A histidine on a strand, with valines and a leucine for neighbors, is the most distinctive residue of the site examined here. The target is a limonene-1,2-epoxide hydrolase domain-containing protein from Pseudomonadota, and the binder is a 120-residue nanobody.

Target sequence: MVASTLSAEQKKDVFREMTQAWEAKDWQKCASLFAPDGVLHSVMLDPCVGRQAFLERIEKAAKPNKHVKLHIQRMGTADEALIVERIDEIIIDGVGRSVPTVGILEFDGALISLWREYYDRPTLLKALGLSADPHA

Starting nanobody: QVQLVESGGGMVQPGGSLRLSCAASGFTFSKNTLSWVRRAPGKGPEWVSDISGSGSSKYYADSVKGRFTISRDNAKNTLYLQMNSLKPEDTALYYCVKPGYSNYKRYKSWGQGTQVTVSS

Computed backbone of the complex, before any changes:
Amino acid sequence: MVASTLSAEQKKDVFREMTQAWEAKDWQKCASLFAPDGVLHSVMLDPCVGRQAFLERIEKAAKPNKHVKLHIQRMGTADEALIVERIDEIIIDGVGRSVPTVGILEFDGALISLWREYYDRPTLLKALGLSADPHA
Amino acid sequence: QVQLVESGGGMVQPGGSLRLSCAASGFTFSKNTLSWVRRAPGKGPEWVSDISGSGSSKYYADSVKGRFTISRDNAKNTLYLQMNSLKPEDTALYYCVKPGYSNYKRYKSWGQGTQVTVSS
């Protein structure tokens, strides 16, 4: 409905703010960057529809012995969308494993309205120390 | 098809209270985030509050924090907004809104709205 008013550099700054909040485990701050109807969608999973659903999901995934670093490799825009290549580092009990990821982000005003994620699901499960997909 | 029917609006003096309801059908209520959005005369839509499917996560616009409470009864498929300490600037048409996502595209389903008027 409402087109984004952010410049390309402002969109990049929003995503940098998200990575900082995520690495700090500040889940409330992460959720505050989403529009109320914002969607997180890893393409092989059911979508997470709504800011509060997003918050519930990331809080449930949090564990004291797990730390995540979102290493941005490059960012750019296509039309109004932000495209972000990352190497996510998932650290469990001090042991890190890498997951290459591409994200597409759309914005309503200054807030993320869509965050679609592309990655290899078996690679992510291995990085999480999981032998079976809890979403299967 | 999604149906959202708001009720509970009316006229009230400043400082008063109202409780809005939204009866929902056509989707799995407990699995869906729902929102309240209002539209004051001559203005565009303003987000008020949202609540997760389970009801465990809630969020409010700064203008209503401490005065409004969002809740849901998943057994009755009903969303609520308790509005206390009402002010003239709360005068608006209040909508129950369900966000959706299909074929990689976002959409919203809106009710018809219920009018809240706060005046002395």

Every structure and binding outcome here is a computer prediction, with nothing measured in the laboratory. Residues are numbered sequentially along each chain, without an antibody numbering scheme. Each mutant is made from the best design so far, and all mutations lie in the nanobody's binding loops, CDR1 to CDR3.

## Mutant 1: Y101->N

The starting design has no reliable placement on the target, so its contacts are unknown. What happens when Y101->N swaps an aromatic ring in CDR3 for a small amide?

Prediction: Computed binding is weaker, and tyrosine stays. The mutant cannot be placed reliably either, so no contact explains the loss.

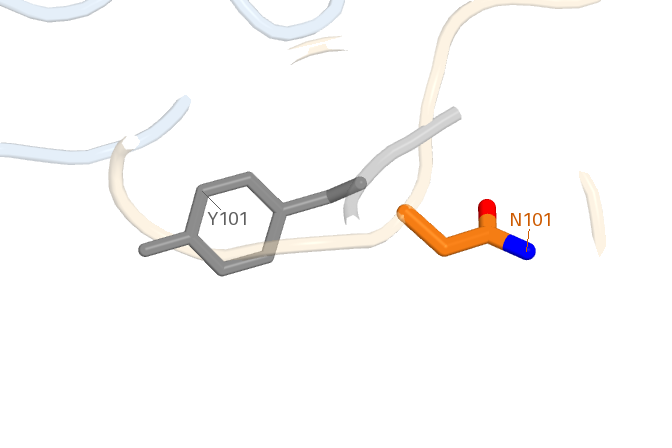
Y101->N, with the old binder overlaid on the new pose; old side chains are gray, new ones orange and target residues blue, though none is near enough to appear here. Each close-up shows one of several predicted models, with close polar atoms joined by dashes; some don't hold up in repeat predictions, and the text doesn't count them.

## Mutant 2: D50->Q

D50 in CDR2 also has no known partners. How does D50->Q, which removes its charge and lengthens it, fare?

Prediction: The mutation is predicted to destabilize the complex and is dropped. The binding geometry remains uncertain, leaving the cause open.

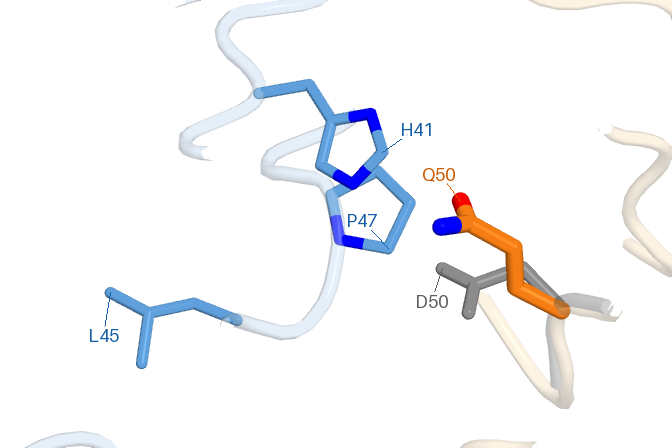
D50->Q, with the old binder overlaid on the new pose, near target H41, L45 and P47.

## Mutant 3: Y101->T

Y101->T puts a hydroxyl on a short, branched side chain. With the tyrosine's contacts still unknown, what should one expect?

Prediction: Threonine is predicted to be harmful and is not kept. No dependable pose shows why.

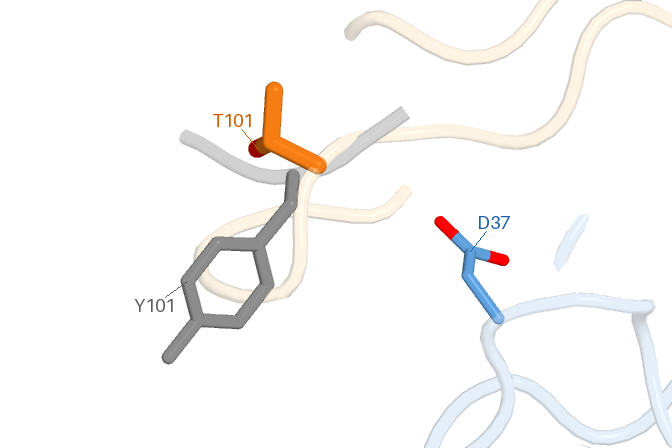
Y101->T, with the old binder overlaid on the new pose, near target D37.

## Mutant 4: Y101->M

What if Y101->M replaces the same tyrosine with a flexible, hydrophobic chain?

Prediction: Predicted binding is weaker, so the starting design stands. Contacts remain unresolved, but the replacements so far suggest that neither polarity nor hydrophobicity alone substitutes for tyrosine.

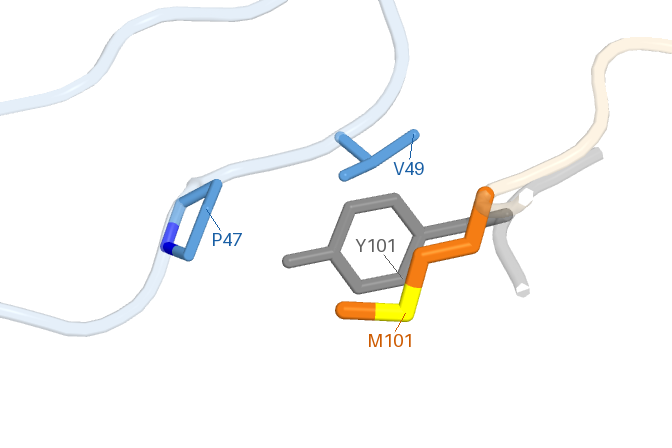
Y101->M, with the old binder overlaid on the new pose, near target P47 and V49.

## Mutant 5: Y104->F

Y104 is another CDR3 tyrosine without assignable contacts. What follows when Y104->F removes only its hydroxyl?

Prediction: This is predicted to stabilize the complex and is carried forward. The nanobody now takes a defined pose, with F104 against target H41 and its backbone hydrogen-bonded to target R116. A plain ring may fit there without the cost of stripping water from a hydroxyl.

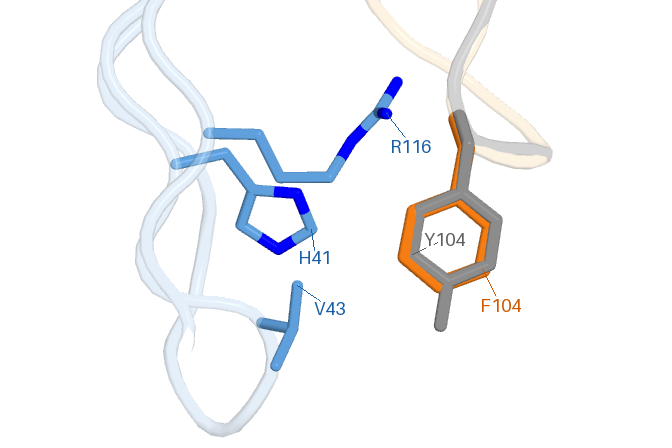
Y104->F beside target H41, V43 and R116.

## Mutant 6: D50->N

In the best design so far, binder D50 forms a salt bridge with target R51. What does D50->N, similar in shape but neutral, do?

Prediction: The swap is predicted to be harmless but no gain, and aspartate stays. In a different pose, N50 rests against target V49 and hydrogen-bonds to its backbone. The new arrangement may compensate for the missing salt bridge.

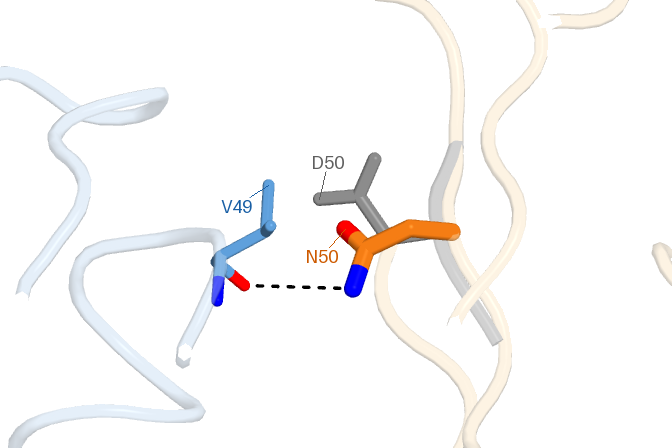
D50->N, with the old binder overlaid on the new pose, near target V49.

## Mutant 7: K108->R

Binder K108 in CDR3 makes a salt bridge with target D37. How does K108->R, which keeps the positive charge, compare?

Prediction: Predicted binding is stronger, and R108 joins F104 in the best design so far. Arginine pairs with target D37 and also target D108, probably because its broad guanidinium group can span acids that lysine's compact tip cannot.

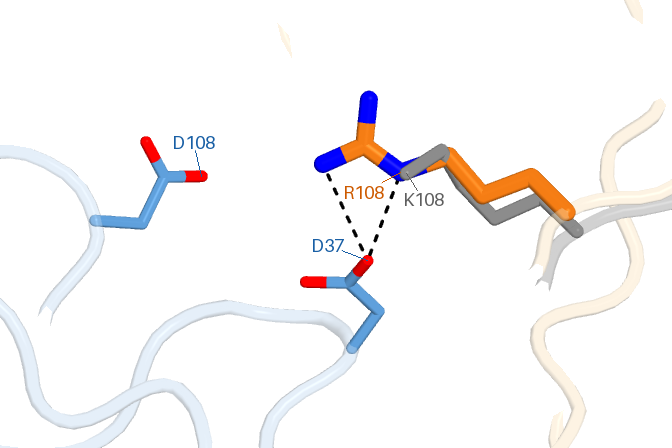
K108->R beside target D37 and D108.

## Mutant 8: R108->Y

Binder R108 bridges target D37 and D108. What is the effect of R108->Y, which puts a neutral aromatic ring there?

Prediction: Tyrosine is predicted to destabilize the complex greatly, so arginine stays. The nanobody no longer has a reliable pose, plausibly because the acidic patch loses a positive partner.

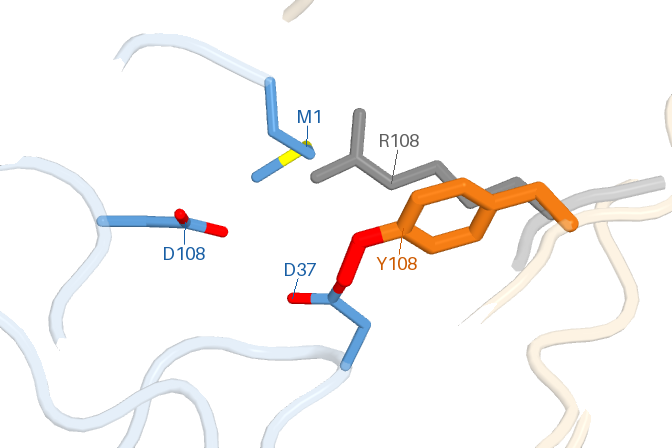
R108->Y with target M1, D37 and D108.

## Mutant 9: T33->D

T33 in CDR1 touches target G50 and hydrogen-bonds to the backbone of target V49. What happens when T33->D introduces a carboxylate?

Prediction: The mutation is predicted to be helpful and is kept. D33 lies against target G50, Q52 and A53 and hydrogen-bonds to the backbone of R51, Q52 and A53. Target Q52 also gains a hydrogen bond from binder D50 and loses one with binder S57. A target helix begins at R51, and the exposed backbone NH groups of its first turn likely suit a negative charge.

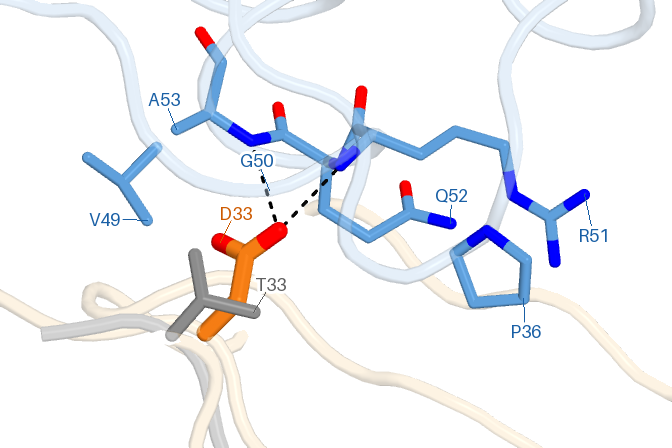
T33->D beside target V49, G50, R51, Q52 and A53.

## Mutant 10: D50->T

Binder D50 now touches and hydrogen-bonds to target Q52 while pairing with R51. How does the neutral, branched side chain of D50->T fare?

Prediction: Predicted binding is much weaker, and aspartate is retained. The pose shifts, leaving T50 against target P36, and binder D33 loses its contact with G50 and its bonds to the R51 and Q52 backbone. Binder Y59, F104 and R106 gain contacts with target P36, V43 and D108, respectively, apparently too little to compensate. Since asparagine is tolerated in the earlier design with T33, the disturbed grip on the helix may matter more than charge alone.

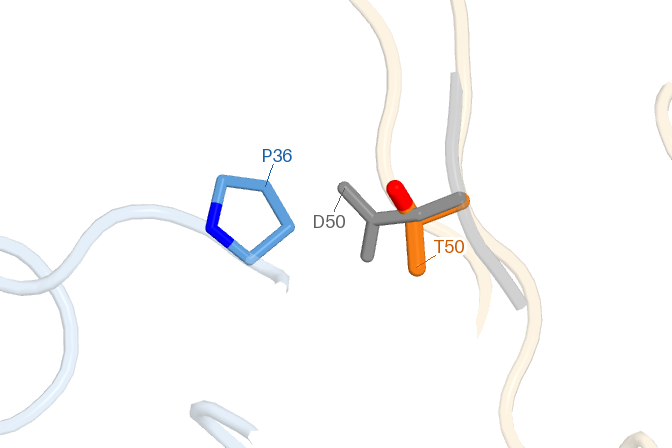
D50->T, with the old binder overlaid on the new pose, near target P36.

## Mutant 11: Y59->F

Y59 in CDR2 leans on target R51. What does removing its hydroxyl through Y59->F do?

Prediction: Predicted binding is essentially unchanged, and tyrosine stays. F59 still meets target R51 and adds S32. Binder S57 trades packing for a hydrogen bond with target Q52, while binder S52 stops packing against target E56. The ring seems sufficient here, with the small changes balancing out.

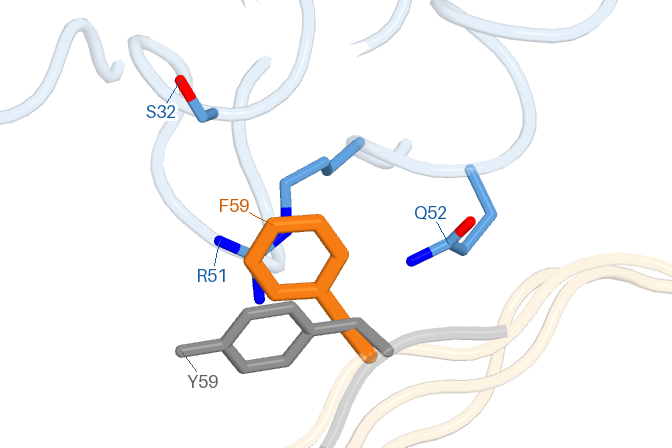
Y59->F beside target S32, R51 and Q52.

## Mutant 12: R108->Y

Binder R108 still pairs with target D37 and D108. How does R108->Y fare in a design that now carries D33?

Prediction: It is again predicted to be very harmful and is discarded. No trustworthy pose remains, suggesting that the bonds at the helix cannot make up for losing these salt bridges.

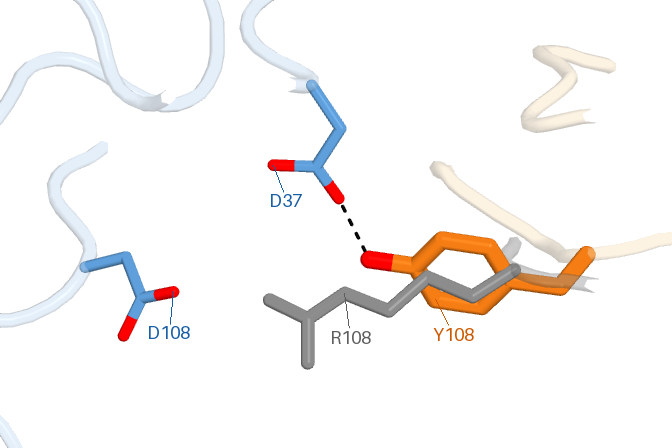
R108->Y with target D37 and D108.

## Mutant 13: S52->E

S52 in CDR2 sits against target Q52 and E56 and hydrogen-bonds to E56. What comes of the longer, acidic side chain of S52->E?

Prediction: Glutamate is predicted to destabilize the complex severely, so serine stays. E52 still touches target Q52 but brings its negative charge close to E56. Binder S54 and S56 lose their hydrogen bonds to E56, and binder S57 loses its packing on Q52. Repulsion probably unsettles this stretch of the loop.

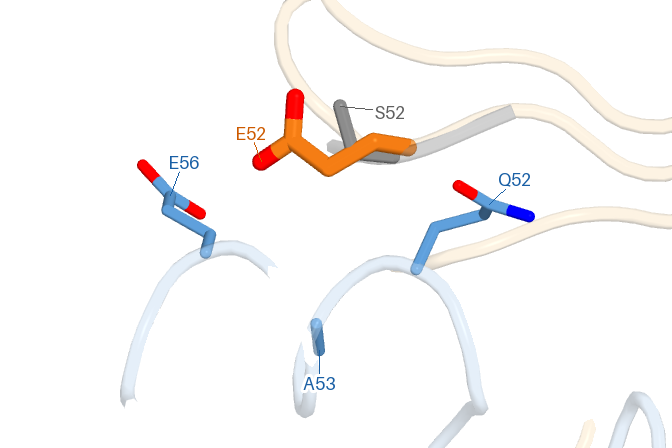
S52->E beside target Q52, A53 and E56.

## Mutant 14: S56->D

Binder S56, further along CDR2, also hydrogen-bonds to target E56. What happens with S56->D?

Prediction: This one is predicted to be harmless, though with no benefit it is not adopted. D56 only grazes target E56. The position probably lies at the edge of the interface, where the bond is dispensable and an acid can keep its distance.

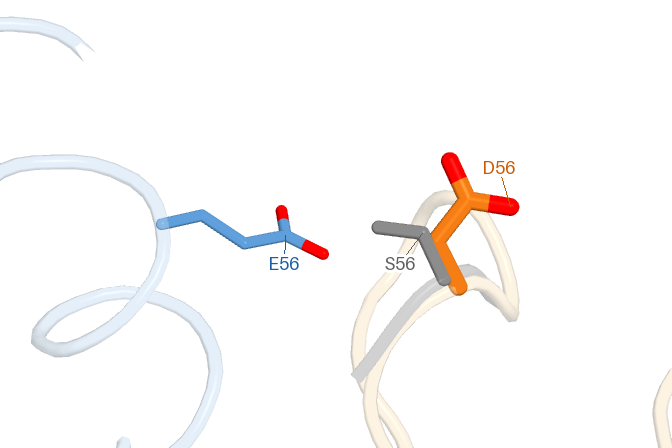
S56->D near target E56.

## Mutant 15: Y101->V

In the current pose, binder Y101 nestles among target V39, H41, P47 and L114 and hydrogen-bonds to H41. How does the small hydrophobic side chain of Y101->V compare?

Prediction: Computed binding is far weaker, and tyrosine remains. V101 touches target V39, P47 and V49 but misses H41 and L114. Tyrosine seems to supply both a broad surface and a far-reaching hydroxyl, a combination that asparagine, threonine and methionine also lack.

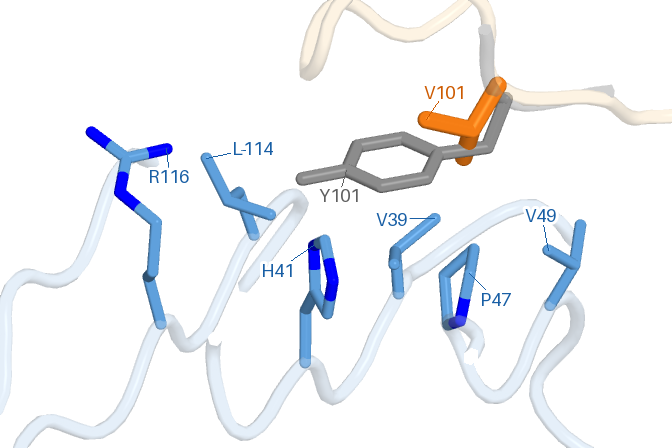
Y101->V among target V39, H41, P47, V49 and L114.

## The best design and what the target wants

The best design overall is Y104->F/K108->R/T33->D, with a confidently modelled interface and much stronger predicted binding than the start.

Final nanobody: QVQLVESGGGMVQPGGSLRLSCAASGFTFSKNDLSWVRRAPGKGPEWVSDISGSGSSKYYADSVKGRFTISRDNAKNTLYLQMNSLKPEDTALYYCVKPGYSNFKRYRSWGQGTQVTVSS

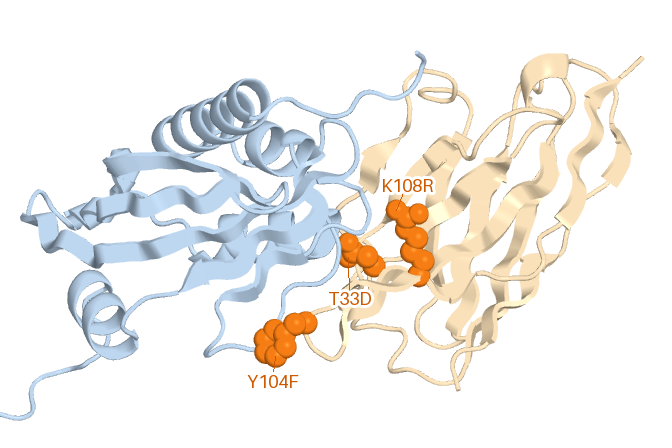
The final complex, with the target pale blue, the binder pale orange and side chains that differ from the start as orange spheres.

In CDR3, the predictions favor aromatic rings around target H41: tyrosine at binder position 101 and phenylalanine at 104. They also favor arginine at 108, facing target D37 and D108. Binder R106, P99 and framework W47 contact D37 too, though no mutant tests them.

Along the target helix, they favor aspartate at binder position 33 for the exposed backbone, aspartate at 50 for R51 and Q52, and a small hydrogen-bond donor, serine, at 52 for E56. Binder position 56 tolerates aspartate, and 59 phenylalanine. The predictions argue against a nonaromatic residue at 101, tyrosine at 108, threonine or glutamine at 50, and an acid at 52.